The target is the CRISPR-associated endoribonuclease Cas2 from Alphaproteobacteria.

Target sequence: MATAEMLTVFTYDIANDKRRRRIAKILEEKLARVQESVFEGRLTARQADAIRKRIEALMKPDDSLRVYAIAKDALPRCHQAGGVPVLDDSDYWLL

Starting minibinder sequence: QRPLEGVRLLLQPVDGDLVVQATESDDPDARYDVTIDRISPTTLRVTVTDEDGNVRVYTIEAPSPEALAALPGDRGSATLRAGEAVTVRLR

Modelled complex:
């Protein structure tokens, strides 16, 4: 059985401009930027763990990263006003 | 293929339409002409033209015909502004 995907949110605070750009490029491979330092999209746990580990390897002590996986039954409690829609169960394509 | 310089696009089917949004843009006043063509039951071609006439073509492969079945037609176009979303209806 395929591993289920969950809406996954990455948000960060990275002090150095070059390091911040590298981290953003990693996230752009599979996620949509929904705010300046917030990326989201549907990922399996394995995909999310792989991305997280790549980012953690680049981080320095003053940097921070948060990762939230949203359970399917919590999606109706997620809301958006303005900007990018919540990337829930619907198909989407990032170009 | 790398994104059109200075912008990323997100496409999402919503209620039988395609919502297209610029999720990143270096220029808050930028405008893009977006044309979407259904090439096959599982394939969309997205053509994006910026104000300077630069053209980027993307191919979207859906996992199944059902993912695109709610779209009513084969071709639609719209103008997309940086930081906004636009609805494209295929006809």
């Amino acid at each position: 059985m395929a591993t289920a995907e969950m809406l996954t949110v990455f948000t960060y605070d990275i002090a150095n401009d070059k390091r911040r750009r590298r981290i953003a490029k990693i996230l752009e491979e599979k996620l949509a930027r929904v705010q300046e330092s917030v990326f989201e999209g549907r990922l399996t746990a394995r995909q999310a763990d792989a991305i997280r580990k790549r980012i953690e390897a680049l981080m320095k002590p003053d940097d921070s990263l948060r990762v939230y996986a949203i359970a399917k039954d919590a999606l109706p409690r997620c809301h958006q006003a303005g900007g990018v829609p919540v990337l829930d169960d619907s198909d989407y394509w990032l170009l | 293929q790398r994104p059109l310089e200075g912008v990323r696009l997100l496409l999402q089917p919503v209620d039988g339409d395609l919502v297209v949004q610029a999720t990143e843009s270096d220029d808050p006043d930028a405008r893009y002409d977006v044309t979407i063509d259904r090439i096959s039951p599982t394939t969309l071609r997205v053509t994006v033209t910026d104000e300077d006439g630069n053209v980027r073509v993307y191919t979207i492969e859906a996992p199944s015909p059902e993912a695109l079945a709610a779209l009513p037609g084969d071709r639609g176009s719209a103008t997309l502004r940086a930081g906004e979303a636009v609805t494209v209806r295929l006809r």

Every structure and outcome described here is a computed prediction, and none is measured.

The first variant carries Y58R, in strand 5 of the binder. The starting design has no reliable placement on Cas2, so no contacts can be assigned to Tyr58. What Y58R does to predicted binding is essentially nothing. The placement remains uncertain, and the starting design stays the current lead.

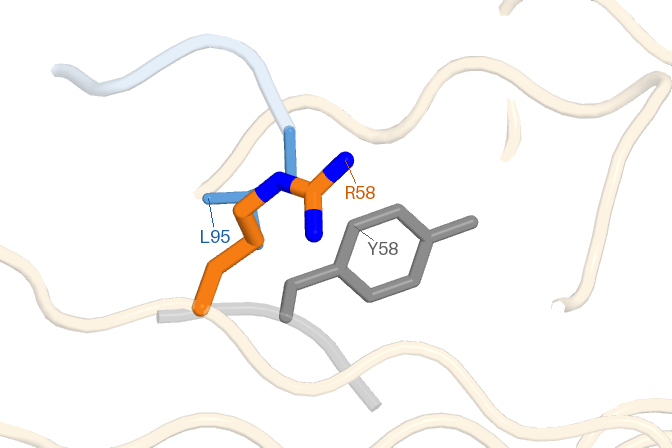
Y58R is shown near target Leu95, with the old side chain in gray, the new one in orange and the target residue in blue. These views use one predicted model apiece and draw its polar contacts as dashes; the text counts only contacts that most of the models share.

L9F enlarges binder Leu9, a strand 1 residue that likewise has no assignable partners. Under L9F, the predicted affinity does not move. With the complex still undefined, the result says little about what this position prefers, and the mutation is not retained.

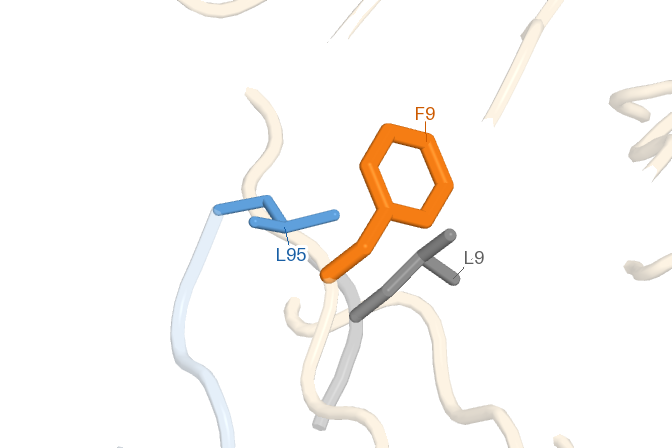
L9F is shown with target Leu95.

R8Q and P13M together alter binder strand 1, where neither Arg8 nor Pro13 has defined contacts. With both in place, the binder is predicted to outperform the current lead, and it takes over that role. A defined complex now appears. Binder Gln8 hydrogen bonds to the backbone of target Glu28, Leu31 and Arg33 and rests against Ala32 and Leu94, while binder Met13 forms a backbone hydrogen bond with target Asp91. Proline lacks an amide hydrogen, so removing it may help the strand pair with the target, and the glutamine amide may anchor the other end. The two contributions cannot be separated.

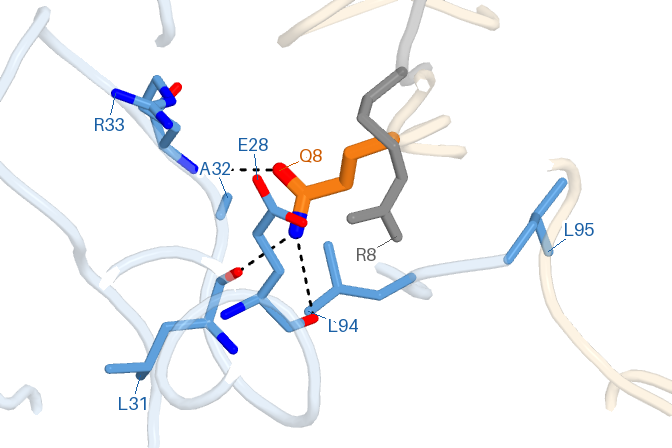
R8Q is shown with target Glu28, Leu31, Ala32, Arg33, Leu94 and Leu95.

L10F and L11R change the middle of the same strand. Binder Leu10 lies against target Tyr92 and Leu94, and binder Leu11 both contacts target Trp93 and pairs with its backbone. The predicted effect of this variant is a large reduction in binding. The binder can no longer be placed reliably, and both mutations are dropped. A bulky ring at position 10 or a charge at position 11 could each disturb this nonpolar stretch.

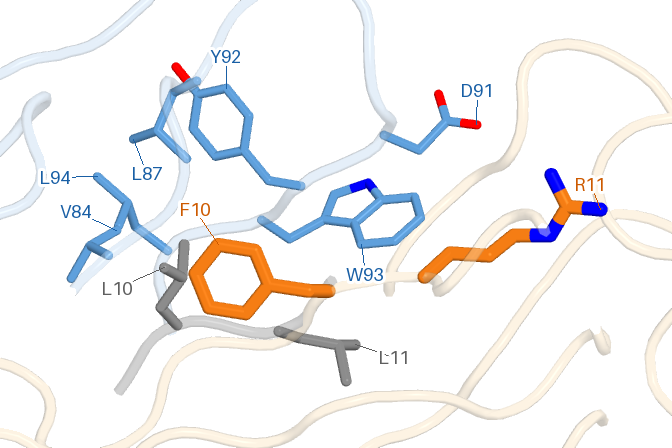
L10F and L11R are overlaid on the earlier design's pose, with target Val84, Leu87 and Asp91 through Leu94.

Q12R replaces binder Gln12, which sits in strand 1 against target Pro85 and Tyr92. Under Q12R, the computed affinity moves upward, and the variant becomes the current lead. Arg12 keeps the contact with target Pro85 but not the one with Tyr92, so the contacts do not explain the gain.

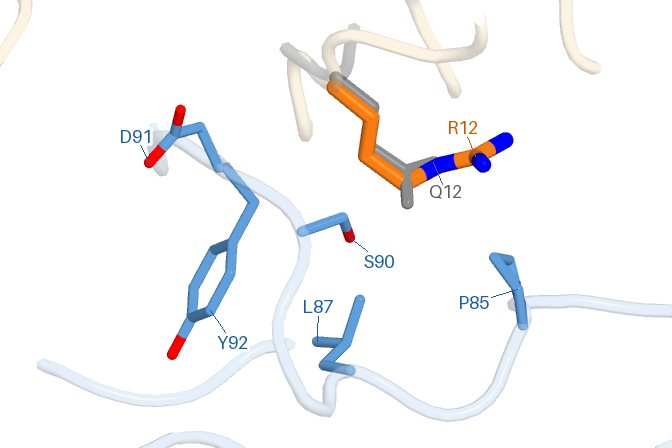
Q12R is shown with target Pro85, Leu87, Ser90, Asp91 and Tyr92.

The next variant combines L10Y with T23W. Binder Leu10 touches target Tyr92 and Leu94, and binder Thr23, in strand 2, touches target Val84. With these mutations in place, the binder is predicted to fall far below the current lead, and neither is kept. No dependable complex emerges. Either aromatic side chain may be too large for the space between the two proteins.

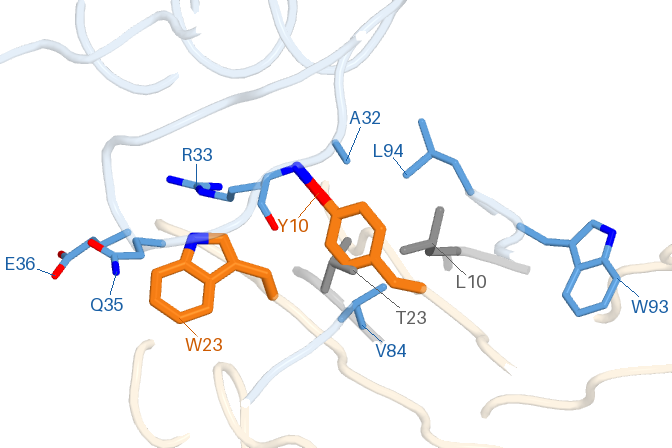
L10Y and T23W are shown with target residues including Ala32, Arg33, Val84, Trp93 and Leu94.

L9I modifies binder Leu9, which now pairs with the backbone of target Leu95 and also packs against that residue. The variant does essentially nothing to modelled binding and is not adopted. Ile9 preserves both interactions, as seems reasonable for an aliphatic side chain of the same size.

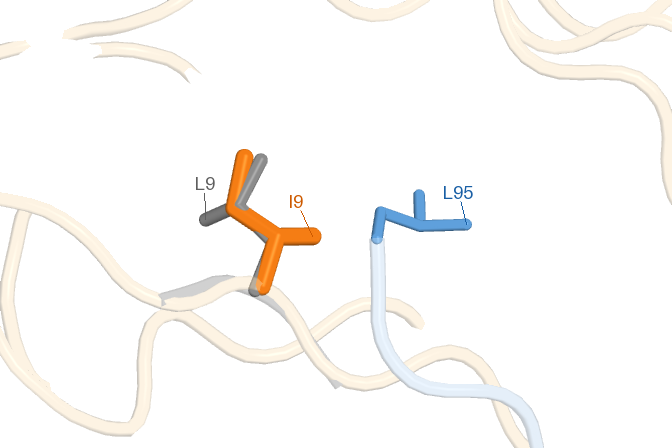
L9I is shown with target Leu95.

Q21W puts an indole in strand 2, where binder Gln21 rests on target Val84. Under Q21W, the expected affinity stays about level, and the current lead stands. Trp21 reaches both Val84 and Pro85 of the target. Binder Gln8 gains contact with target Leu94, and binder Arg12 leaves target Pro85 for Leu87 and a hydrogen bond to the Val86 backbone. However, binder Met13 loses its bond to target Asp91, and binder Thr23 parts from target Val84. These gains and losses may cancel.

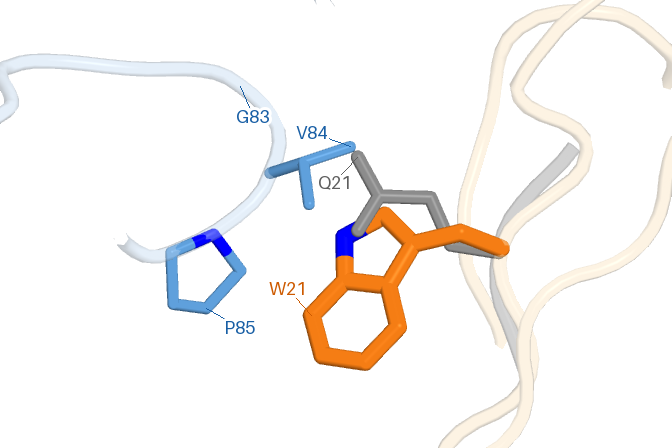
Q21W is shown with target Gly83, Val84 and Pro85.

Y58W and P63I are introduced together. Binder Tyr58 lies against target Leu95, whereas Pro63, in a binder loop, only grazes target Asp91. With this pair in place, the binder is predicted to underperform the current lead by a wide margin. Its position on the target becomes uncertain, and the pair is discarded. Tryptophan might crowd target Leu95, or losing proline might loosen the loop, but neither change is tested alone.

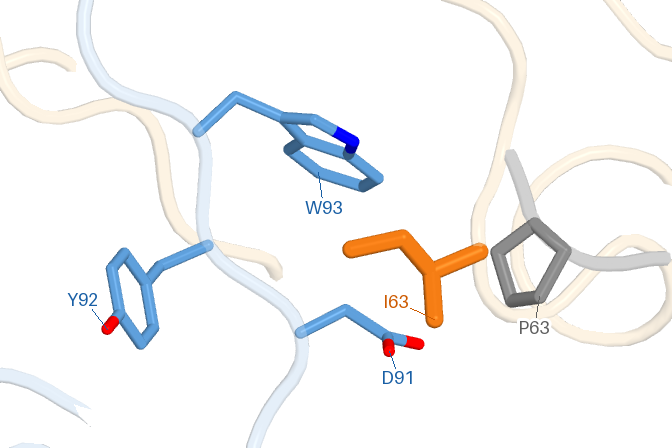
P63I is overlaid on the earlier design's pose, with target Asp91, Tyr92 and Trp93.

E24T replaces binder Glu24, a strand 2 residue that contacts target Arg33 and forms a salt bridge with it. What E24T does to predicted binding is improve it, making this variant the current lead. Thr24 instead touches and hydrogen bonds to target Glu28. The gain comes despite the loss of three other interactions: binder Gln8 with target Ala32, binder Thr23 with target Val84, and the backbone bond from binder Met13 to target Asp91. A neutral hydroxyl may suit the vicinity of the acidic Glu28 better than another carboxylate does.

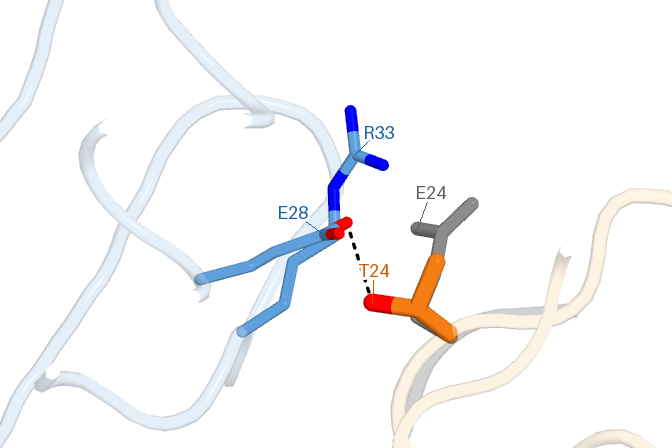
E24T is shown with target Glu28 and Arg33.

L9A shortens binder Leu9, still paired with and packed against target Leu95. Under L9A, the predicted affinity moves sharply downward, so leucine stays. Ala9 retains both kinds of contact, while binder Gln8 regains target Ala32 and binder Leu11 reaches target Leu95. However, binder Val46 loses touch with Leu95, and binder Thr24 loses its hydrogen bond to target Glu28. A methyl group probably leaves the nonpolar space around Leu95 underfilled, even with the backbone pairing intact.

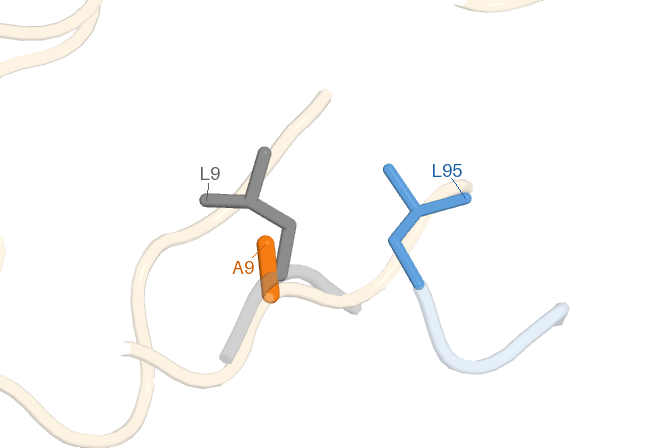
L9A is shown with target Leu95.

L9N is combined with R12Q, which restores the original glutamine. In the current lead, binder Leu9 engages target Leu95 and binder Arg12 touches target Pro85. With both mutations in place, the binder is computed to do far worse, and neither is carried forward. The complex is no longer well defined. The reversion undoes an earlier gain, and a polar amide beside Leu95 is plausibly unfavorable too, although their shares of the loss are unknown.

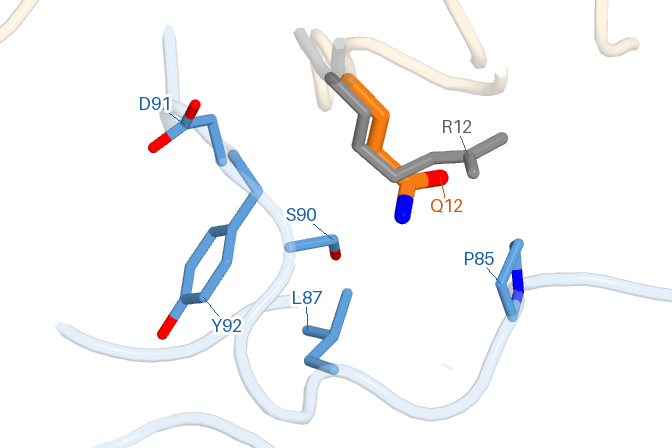
R12Q is shown with target Pro85, Leu87, Ser90, Asp91 and Tyr92.

R12V and T24S change binder Arg12, which lies on target Pro85, and binder Thr24, which touches and hydrogen bonds to target Glu28. The variant improves predicted binding and becomes the current lead. Val12 nestles against target Pro85, Leu87 and Tyr92, while Ser24 has no persistent partner. Binder Leu10 adds target Ala32 and Val84, binder Met13 recovers its backbone bond to target Asp91, and binder Leu11 stops packing against target Trp93. Valine favors strands and suits this nonpolar patch, which offers a plausible explanation, but its effect is not isolated from that of T24S.

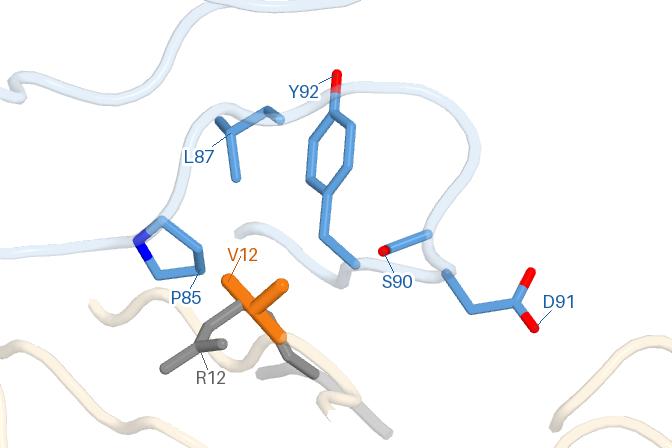
R12V is shown with target Pro85, Leu87, Ser90, Asp91 and Tyr92.

Q21M is paired with I39L. Binder Gln21 by now hydrogen bonds to the backbone of target Arg33 as well as touching Val84, and binder Ile39, in strand 3, makes no lasting contact with Cas2. Under these mutations, the modelled affinity drops steeply, and the current lead is unchanged. Met21 contacts target Val84 and Pro85 without the hydrogen bond, and Leu39 remains unengaged. Binder Ser24 gains hydrogen bonds to target Glu28 and Arg33, and binder Leu11 packs against target Trp93 again. Meanwhile, binder Leu10 loses target Val84, and binder Val14 and Val19 lose target Pro85. The lost bond and packing may outweigh the additions, though this variant alone cannot identify the responsible mutation.

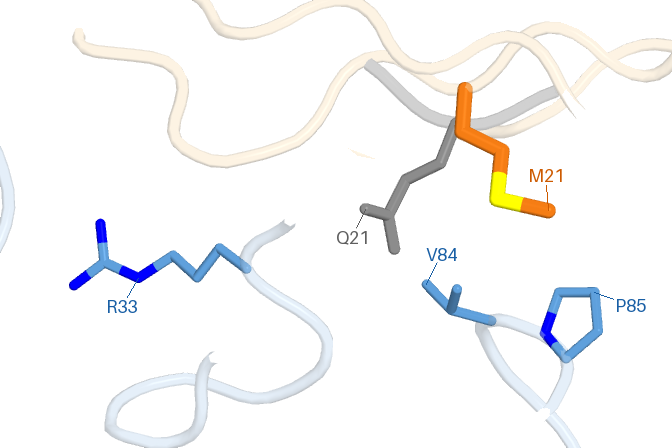
Q21M is shown with target Arg33, Val84 and Pro85.

L9I is now applied to the current lead, in which binder Leu9 keeps its backbone bond and packing with target Leu95. With L9I in place, the binder is predicted to match the current lead, and leucine is retained. Ile9 again makes the same contacts, suggesting that nonpolar bulk matters more here than the position of the branch.

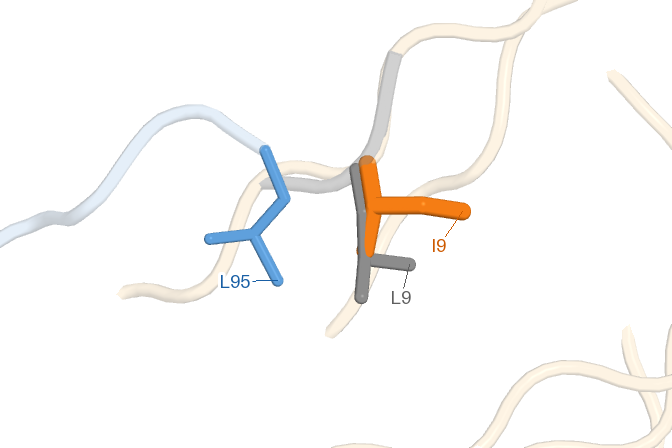
L9I is shown beside target Leu95.

L11R alone replaces binder Leu11, whose only steady interaction with the target is now its backbone bond to Trp93. What L11R does to predicted binding is reduce it greatly, and it is rejected. The binder loses its defined position. Arginine could in principle make the same backbone bond, so its charge or length is the likely problem. This mutation might also suffice to explain the earlier result with L10F and L11R.

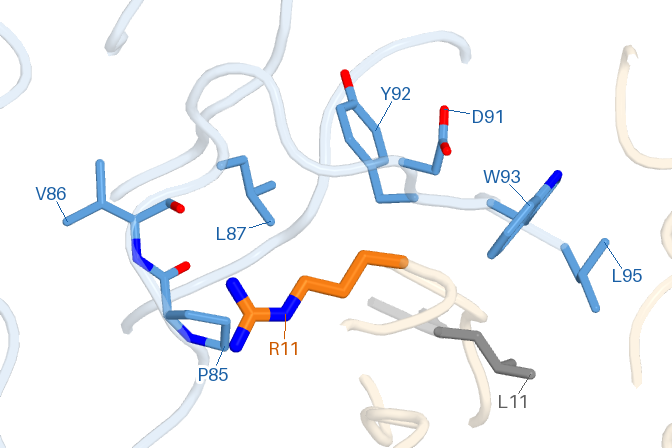
L11R is overlaid on the earlier design's pose, with target residues including Asp91, Tyr92, Trp93 and Leu95.

Q21M is next made by itself, removing the binder glutamine that bonds to the target Arg33 backbone and touches Val84. Under Q21M, the computed affinity falls a long way, so glutamine stays. Met21 keeps only the Val84 contact. Binder Leu11 gains packing with target Trp93 and binder Ser24 bonds to target Glu28, but binder Val19 and Ala85 lose target Pro85 and Gly83, respectively. The decline therefore does not require I39L, and it probably reflects the missing hydrogen bond. This fits the tolerance of Q21W, which was tested when Gln21 was not making that bond.

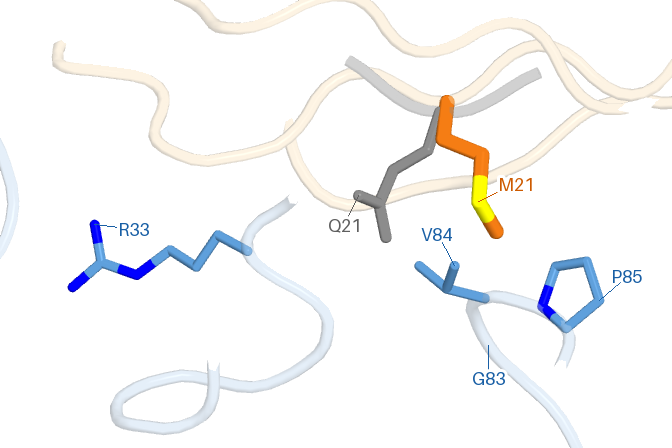
Q21M is shown with target Arg33, Gly83, Val84 and Pro85.

L10V trims binder Leu10, which sits among target Ala32, Val84, Tyr92 and Leu94. With L10V in place, the binder is predicted to underperform the current lead severely, and the mutation is dropped. Val10 keeps the other partners but no longer reaches Tyr92. Binder Gln8 also loses target Leu94 and binder Val12 loses target Leu87, while binder Leu11 and Val19 gain target Leu95 and Val84, respectively. Valine appears too short to fill this site.

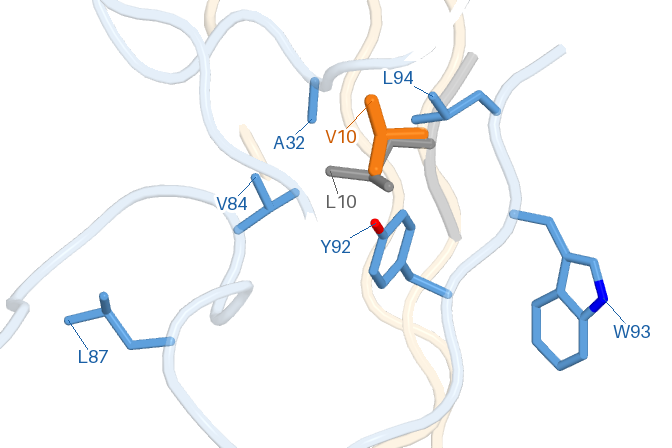
L10V is shown with target Ala32, Val84, Leu87, Tyr92, Trp93 and Leu94.

The best design overall is the one produced by the R12V and T24S variant. It differs from the start by R8Q, Q12V, P13M and E24S, has a confidently modelled interface, and is predicted to bind far better.

Final sequence: QRPLEGVQLLLVMVDGDLVVQATSSDDPDARYDVTIDRISPTTLRVTVTDEDGNVRVYTIEAPSPEALAALPGDRGSATLRAGEAVTVRLR

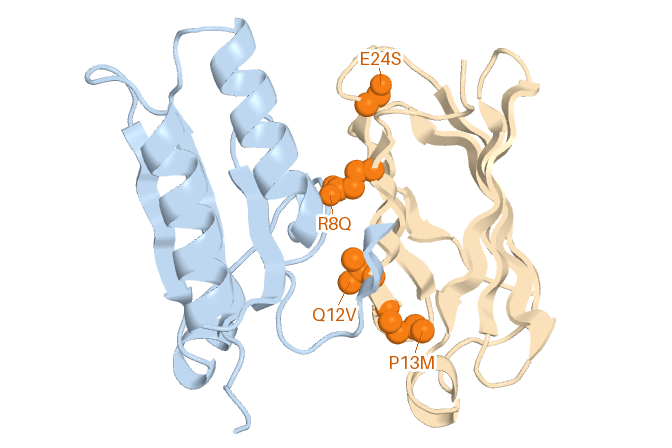
The final complex is shown with the target in pale blue, the binder in pale orange and the side chains that differ from the start as orange spheres.

The predictions favor a binder whose first strand pairs with the end of the target chain, through backbone bonds from binder Leu9, Leu11 and Met13 to target Leu95, Trp93 and Asp91, respectively. This arrangement appears when binder position 13 loses its proline and position 8 gains a glutamine, whose amide bonds to the target backbone at Glu28, Leu31 and Arg33. Binder Gln21 supplies a second favored amide, bonded to the backbone of target Arg33.

Around these hydrogen bonds, the predictions favor aliphatic side chains of fitting size on the binder: leucine or isoleucine at position 9, and leucine at positions 10 and 11. Valine at 12 meets target Pro85, Leu87 and Tyr92, although its benefit is seen only together with Ser24. At binder position 24, a small neutral residue is preferred to glutamate. Further packing comes from binder Val14 and Val19 on target Pro85, binder Thr23 on target Arg33, binder Tyr58 and Ile60 around target Leu95, and binder Ala85 on target Gly83 and Val84.

The predictions disfavor alanine at binder position 9, valine at 10, arginine at 11 and methionine at 21. Asparagine at 9, aromatic residues at 10, tryptophan at 23 or 58 and isoleucine at 63 also warrant caution, although each is tested only alongside another mutation.